Student: The target is a B3/B4 tRNA-binding domain-containing protein from the DPANN group.

Target sequence: MEVTIKDDCRNSELIVGHLVIEGIENAKNRNNRIEKLVSVLEKEIKENSANFLNNERINAYERFINSSKSAIASTACGPKILVELILKSGHLPKISRAVDCMNIVSIRSGLTFSMWNKDLIKGNIVYKMSNGKEKYWPFMGEEVELLKDEVAAFDDEKVLCLVRYRDSKYAPTTIETKNLVVHVQGVAGIKREAIENALDEIERLLVENVKGKVVEKKIIMI

Starting binder: MKKKKVKNVDEVYEVIEEIIKAYKEELKNGSNKEAYEEASKYISEQYDLQEMIDLVIEEMEEGDEDQEKLRFLLEVLMDVDELLSYAK

Here is the predicted structure of the unmutated complex.
Amino acid sequence: MEVTIKDDCRNSELIVGHLVIEGIENAKNRNNRIEKLVSVLEKEIKENSANFLNNERINAYERFINSSKSAIASTACGPKILVELILKSGHLPKISRAVDCMNIVSIRSGLTFSMWNKDLIKGNIVYKMSNGKEKYWPFMGEEVELLKDEVAAFDDEKVLCLVRYRDSKYAPTTIETKNLVVHVQGVAGIKREAIENALDEIERLLVENVKGKVVEKKIIMI
Amino acid sequence: MKKKKVKNVDEVYEVIEEIIKAYKEELKNGSNKEAYEEASKYISEQYDLQEMIDLVIEEMEEGDEDQEKLRFLLEVLMDVDELLSYAK
């Protein structure tokens, strides 16, 4: 599939890592490898949360989020929220094996990710500014109209995610999902190498823990 | 006066809908951050935020409810909590 970034997003300095894996075997439960990785991560966060909350990548996302207007209320980036969830609740929530892999890499890299059911994506993916009339279906609640000039990923028909926030409900990953598209999204202040390393890490974790075959892997920039 | 009591996760969800409604109203008059700060302040005057956080965490530990739903409820409450700590 083609993935492009429109010129209207130039000031966001997006760098997108794109990965497609087909034929996965997702599951509700973690395997032993994922449980060990989560346990170690939880301990590291509890013992030294500052290393996970105060870094250049988190700061870059917060500047991006604070400089943008959105129909959706939120002020924190994904990896920061995940660390704070662990500090507050004691645990990284069990979502599914594939999503848990993504959340581990998000926390360790300090980068935001999207994960979509490829079978629910129509055509190609475009990062562009919203026009103020698109529908966005948040995970909780009813569809809302986007404001104008929100940085979002679109397929041919719908909004896949808001870069400042999270994936829409139009293409969710579930236990039944067989084919994944995974994006890691860098914004201004995030280096290409960080995106490349995170993409390599998520590829490795998914292949090791939910199987499947990598069919696409690339970096997208203007 | 005394803050309203929230008994379960479904009622936490209703409070989050109130936050969203308040946010949308305030967004007409300001930036995202200002709108969310005002909505969060409005809700915190009526509800005990920590009680709602504790309810969601308890339900996550019991394991019977949809963990994705519980995660998102906790994320919104924590986002509100962080905002209120800066907006004071």

All structures and outcomes here are computed, with no measurements behind them.

Is Asp79Glu predicted to make the binder hold the target more firmly?

Tutor: Yes, more firmly, so it is kept. On the binder's fourth helix, Asp79 hydrogen-bonds to target Thr75. Glutamate bonds to Ser74 and the Thr75 backbone and rests against Ser74 and Ala76. Its extra length probably brings the carboxylate closer to this loop.

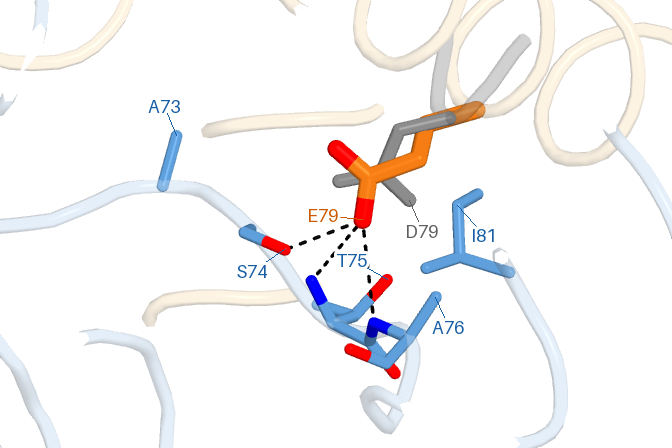
Asp79Glu beside target Ser74, Thr75 and Ala76, with the old side chain gray, the new one orange and target residues blue. Each close-up shows one of several predicted models, with close polar atoms joined by dashes; only those that persist from model to model count as bonds in the text.

Student: Does Met78Ile hurt predicted binding?

Tutor: No, it helps, and it is carried forward. Both side chains touch Ile81, Glu84, Leu85 and Lys88 on a target helix, while binder Asp81 gains a salt bridge to Lys88. The stiffer, branched isoleucine may fit this patch more snugly.

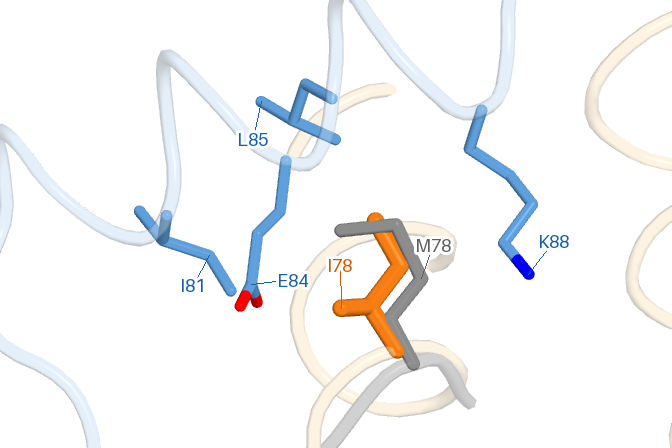
Met78Ile with target Ile81, Glu84, Leu85 and Lys88.

Student: What is the expected outcome of Tyr36Phe?

Tutor: Probably unchanged binding, so Tyr36 stays. Either ring, projecting from the binder's second helix, lies against target Ala73, Ser74 and Thr75. Nearby contacts shift, but the hydroxyl appears dispensable.

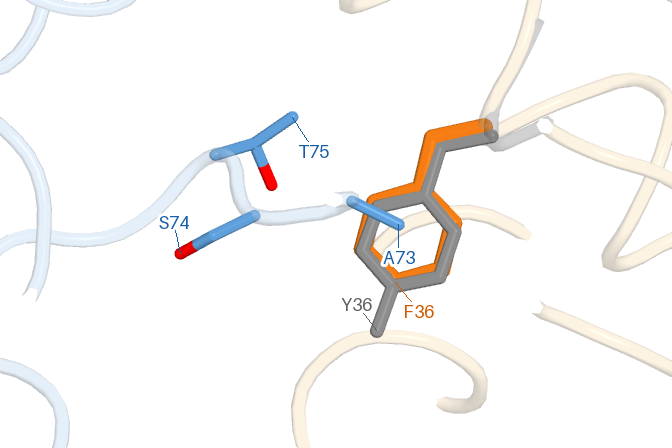
Tyr36Phe with target Ala73, Ser74 and Thr75.

Student: Is Lys69Ala deleterious to modelled binding?

Tutor: No, it is neutral and is not adopted. This fourth-helix lysine only grazes target Phe139, and alanine touches Met140 instead. The long, charged chain seems to add little.

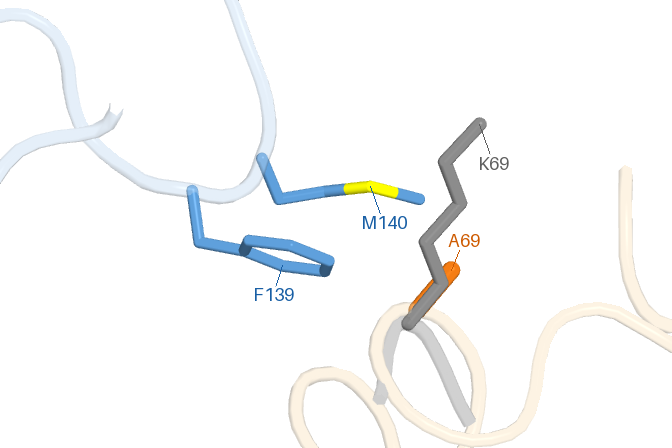
Lys69Ala with target Phe139 and Met140.

Student: Should Tyr23Val bind more firmly than the best design so far?

Tutor: No, less firmly in the prediction. From the binder's first helix, Tyr23 hydrogen-bonds to the backbone of target Ser70 and Ile72 and leans on Ile72 and Ala73. Valine, short and without a hydroxyl, retains only Ala73, which likely explains the decline.

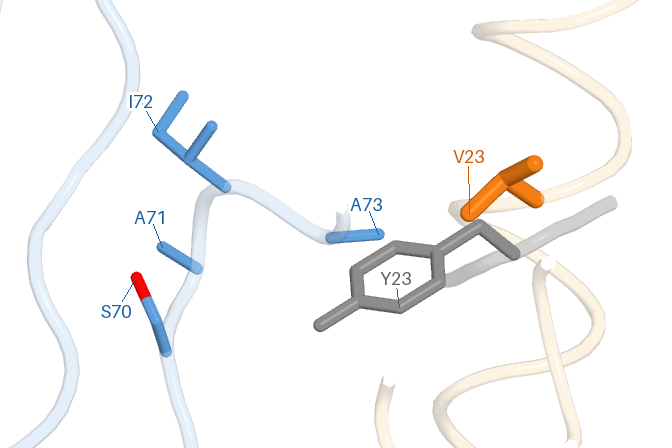
Tyr23Val with target Ser70, Ile72 and Ala73.

Student: Would Tyr36Asn harm computed binding?

Tutor: Yes, it suffers badly. Asparagine hydrogen-bonds to the backbone of target Ala73 but gives up the ring's packing along Ala73 to Thr75. Binder Ile53 and Ile57 also leave target Lys88. Since phenylalanine is tolerated, the ring's broad surface is probably what matters.

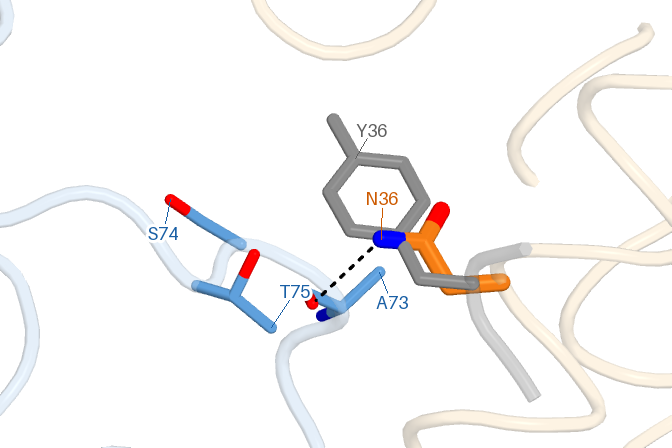
Tyr36Asn with target Ala73, Ser74 and Thr75.

Student: What should we expect from Glu79Leu?

Tutor: Probably much weaker binding. In the best design so far, Glu79 hydrogen-bonds to target Thr75 and the backbone of Thr75 and Ala76. Leucine cannot, and touches target Ile81 instead, while binder Ile53, Ile57 and Ile78 lose some packing. The loop seems to need a polar partner.

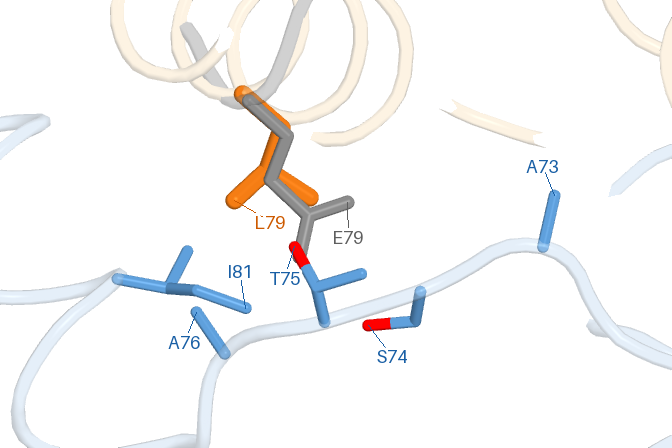
Glu79Leu with target Thr75, Ala76 and Ile81.

Student: Is Ile78Gln detrimental in the predictions?

Tutor: Yes, strongly. Glutamine still meets target Glu84 and Lys88 but loses Ile81 and Leu85. Methionine and isoleucine both reach that hydrophobic pair, which a polar amide presumably suits poorly.

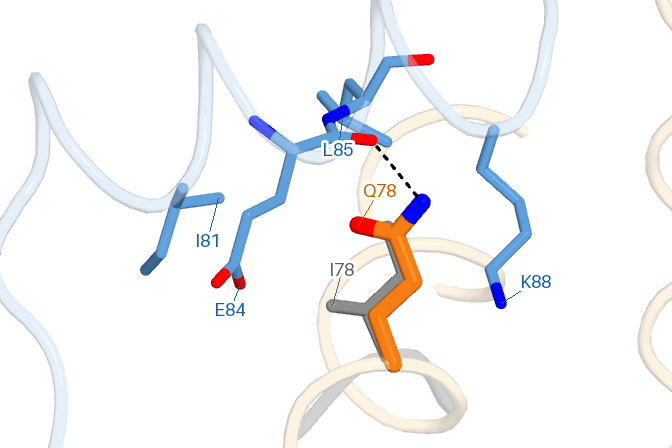
Ile78Gln with target Ile81, Glu84, Leu85 and Lys88.

Student: Does Glu79Met tighten the modelled binding?

Tutor: No, it loosens it greatly. Methionine lies against target Ser74 and Ala76 as glutamate does, but the hydrogen bonds vanish, along with some packing by binder Ile53 and Ile78. Length alone appears insufficient.

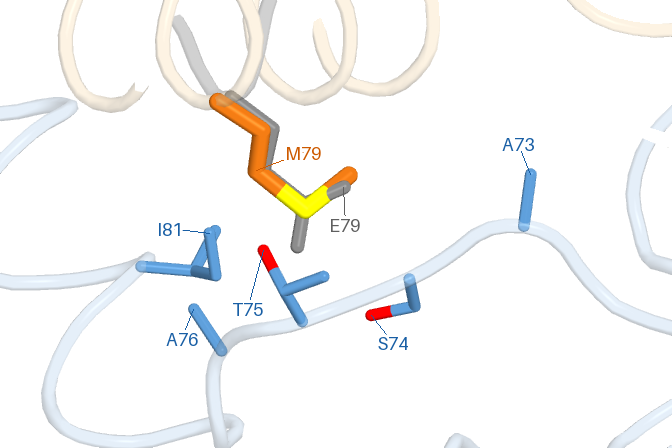
Glu79Met with target Ser74, Thr75 and Ala76.

Student: Does predicted binding suffer with Glu79Asn?

Tutor: Yes, though less than with leucine or methionine. Asparagine hydrogen-bonds to target Ser74 and Thr75 and touches Ala76, but lacks glutamate's bonds to the backbone. Aspartate also trails glutamate, suggesting that both polarity and reach count. Glu79 stays.

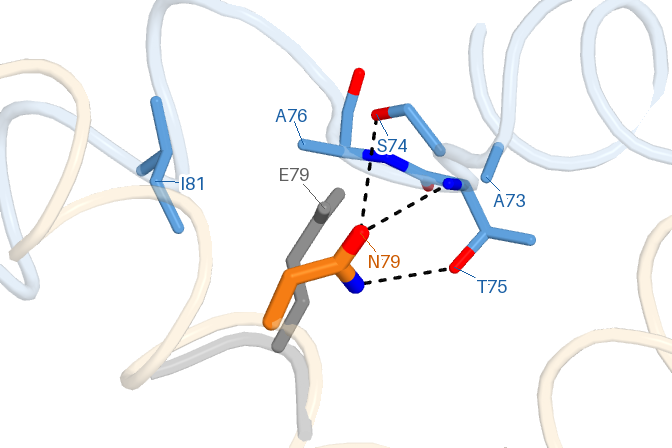
Glu79Asn with target Ser74, Thr75 and Ala76.

Student: What is the forecast for Lys33Tyr?

Tutor: Probably improved binding, and this becomes the best design so far. On the binder's second helix, lysine only brushes target Asn66 and Thr75, whereas tyrosine settles against Asn66. That added surface may outweigh what is lost: binder Asn32 leaves target Lys69 and Ser70, and binder Ile53 leaves target Lys88.

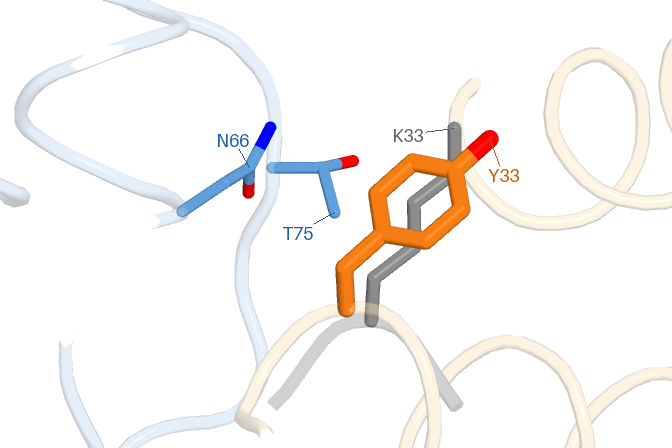
Lys33Tyr with target Asn66 and Thr75.

Student: Is Glu75Met expected to be deleterious?

Tutor: Yes, so it is discarded. Binder Glu75, on the fourth helix, lies against target Ile81 and Leu85 and forms a salt bridge with Arg166. Methionine touches all three but cannot pair with the arginine's charge, the likely cost.

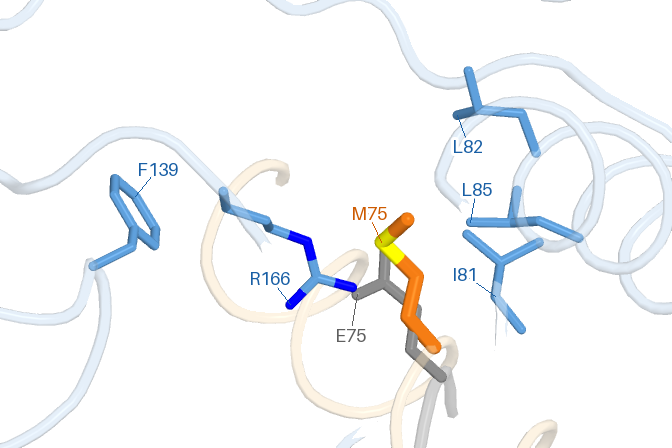
Glu75Met with target Ile81, Leu85 and Arg166.

Student: Does Lys24Arg give a firmer predicted hold?

Tutor: No, about as firm, so lysine remains. Both positively charged side chains merely skim target Ala71 and Val144 from the binder's first helix, leaving the interface much as it is.

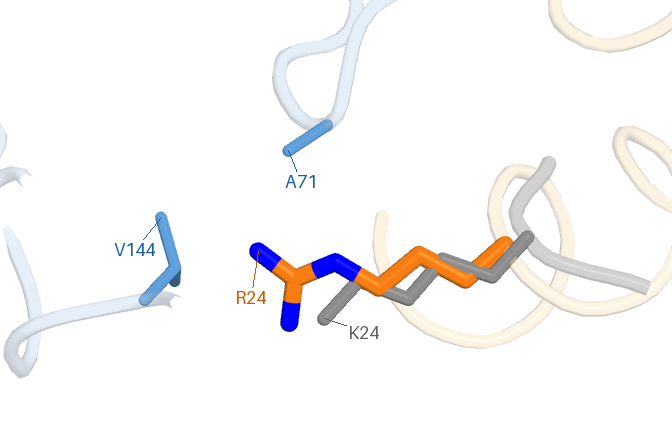
Lys24Arg with target Ala71 and Val144.

Student: Does Asn32Asp damage modelled binding?

Tutor: Yes, severely. Binder Asn32, on the second helix, hydrogen-bonds to target Arg164. Aspartate makes that a salt bridge and adds contacts with target Lys69 and the Ser70 backbone. However, binder Tyr23 and Leu27 lose hydrogen bonds to target Ile72 and Lys69, and binder Glu79 stops packing against target Ala76. Disturbing this loop may be the cost, but the contacts don't clearly explain so large a drop.

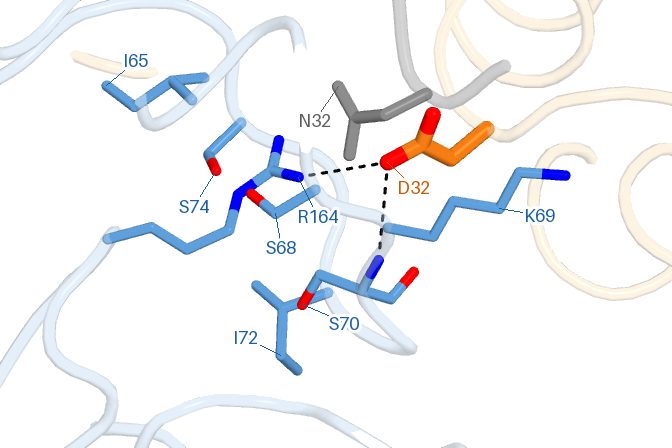
Asn32Asp with target Lys69, Ser70, Ile72 and Arg164.

Student: What outcome is predicted for Leu74Ala?

Tutor: Probably no real change, and leucine is retained. It rests on target Leu85 from the binder's fourth helix, while alanine hardly reaches that far. Binder Glu75 also loses Leu85, though Glu79 gains a hydrogen bond to target Thr75. Leucine's packing here appears nonessential.

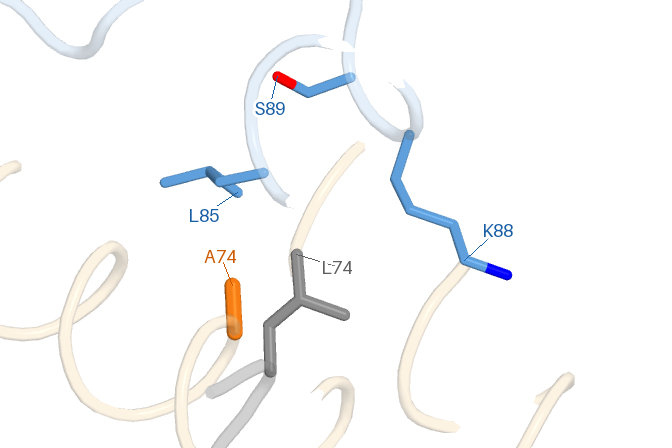
Leu74Ala with target Leu85, Lys88 and Ser89.

Student: Is Val76Thr bad for computed binding?

Tutor: No, it is neutral, and valine stays. The two are similar in shape, and neither makes lasting contact with the target from this fourth-helix position.

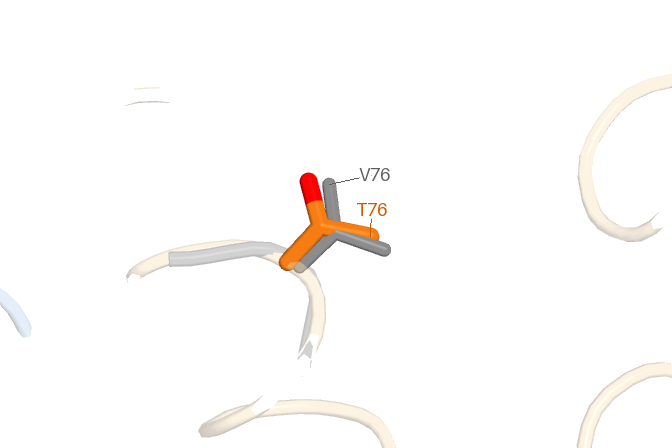
Val76Thr, with no target residue close enough to be drawn.

Student: Is the target predicted to be bound more firmly with Tyr13Ile?

Tutor: No, about equally, so tyrosine stays. Both side chains meet target Met140 from the binder's first helix, and binder Ile16 joins them in the variant amid other shifts. A nonpolar contact seems sufficient, with or without a ring.

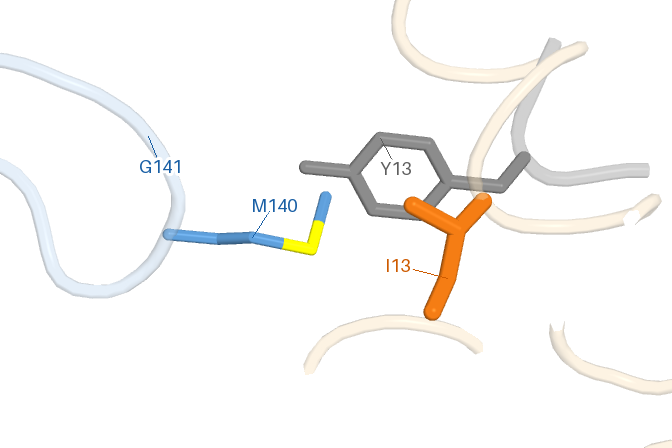
Tyr13Ile with target Met140 and Gly141.

Student: Which design is best overall?

Tutor: The one carrying Lys33Tyr/Met78Ile/Asp79Glu. It is predicted to bind far better than the starting design, with a confidently modelled interface.

Final binder: MKKKKVKNVDEVYEVIEEIIKAYKEELKNGSNYEAYEEASKYISEQYDLQEMIDLVIEEMEEGDEDQEKLRFLLEVLIEVDELLSYAK

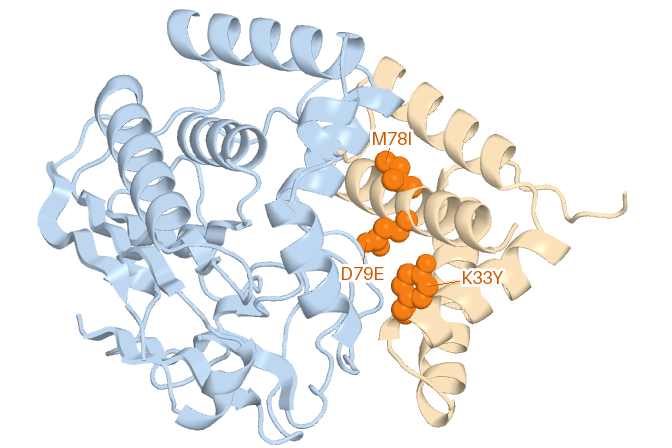
The whole final complex, with the target pale blue, the binder pale orange and side chains that differ from the start as orange spheres.

Student: What does this target want from a binder?

Tutor: Along the target loop from Ser70 to Ala76, the predictions favor tyrosine at binder position 23, an aromatic ring at 36 and glutamate at 79, with its reach and hydrogen bonding. They also favor tyrosine at 33 against target Asn66, hydrophobic isoleucine at 78 against target Ile81 and Leu85, and glutamate at 75 opposite target Arg166.

They argue against small replacements for the rings at binder positions 23 and 36, nonpolar or shorter side chains at 79, a polar amide at 78, and removing the charge at 75. At 32 they prefer asparagine to aspartate, despite the extra salt bridge. Binder positions 13, 24, 69, 74 and 76 tolerate the substitutions tried, with no predicted gain.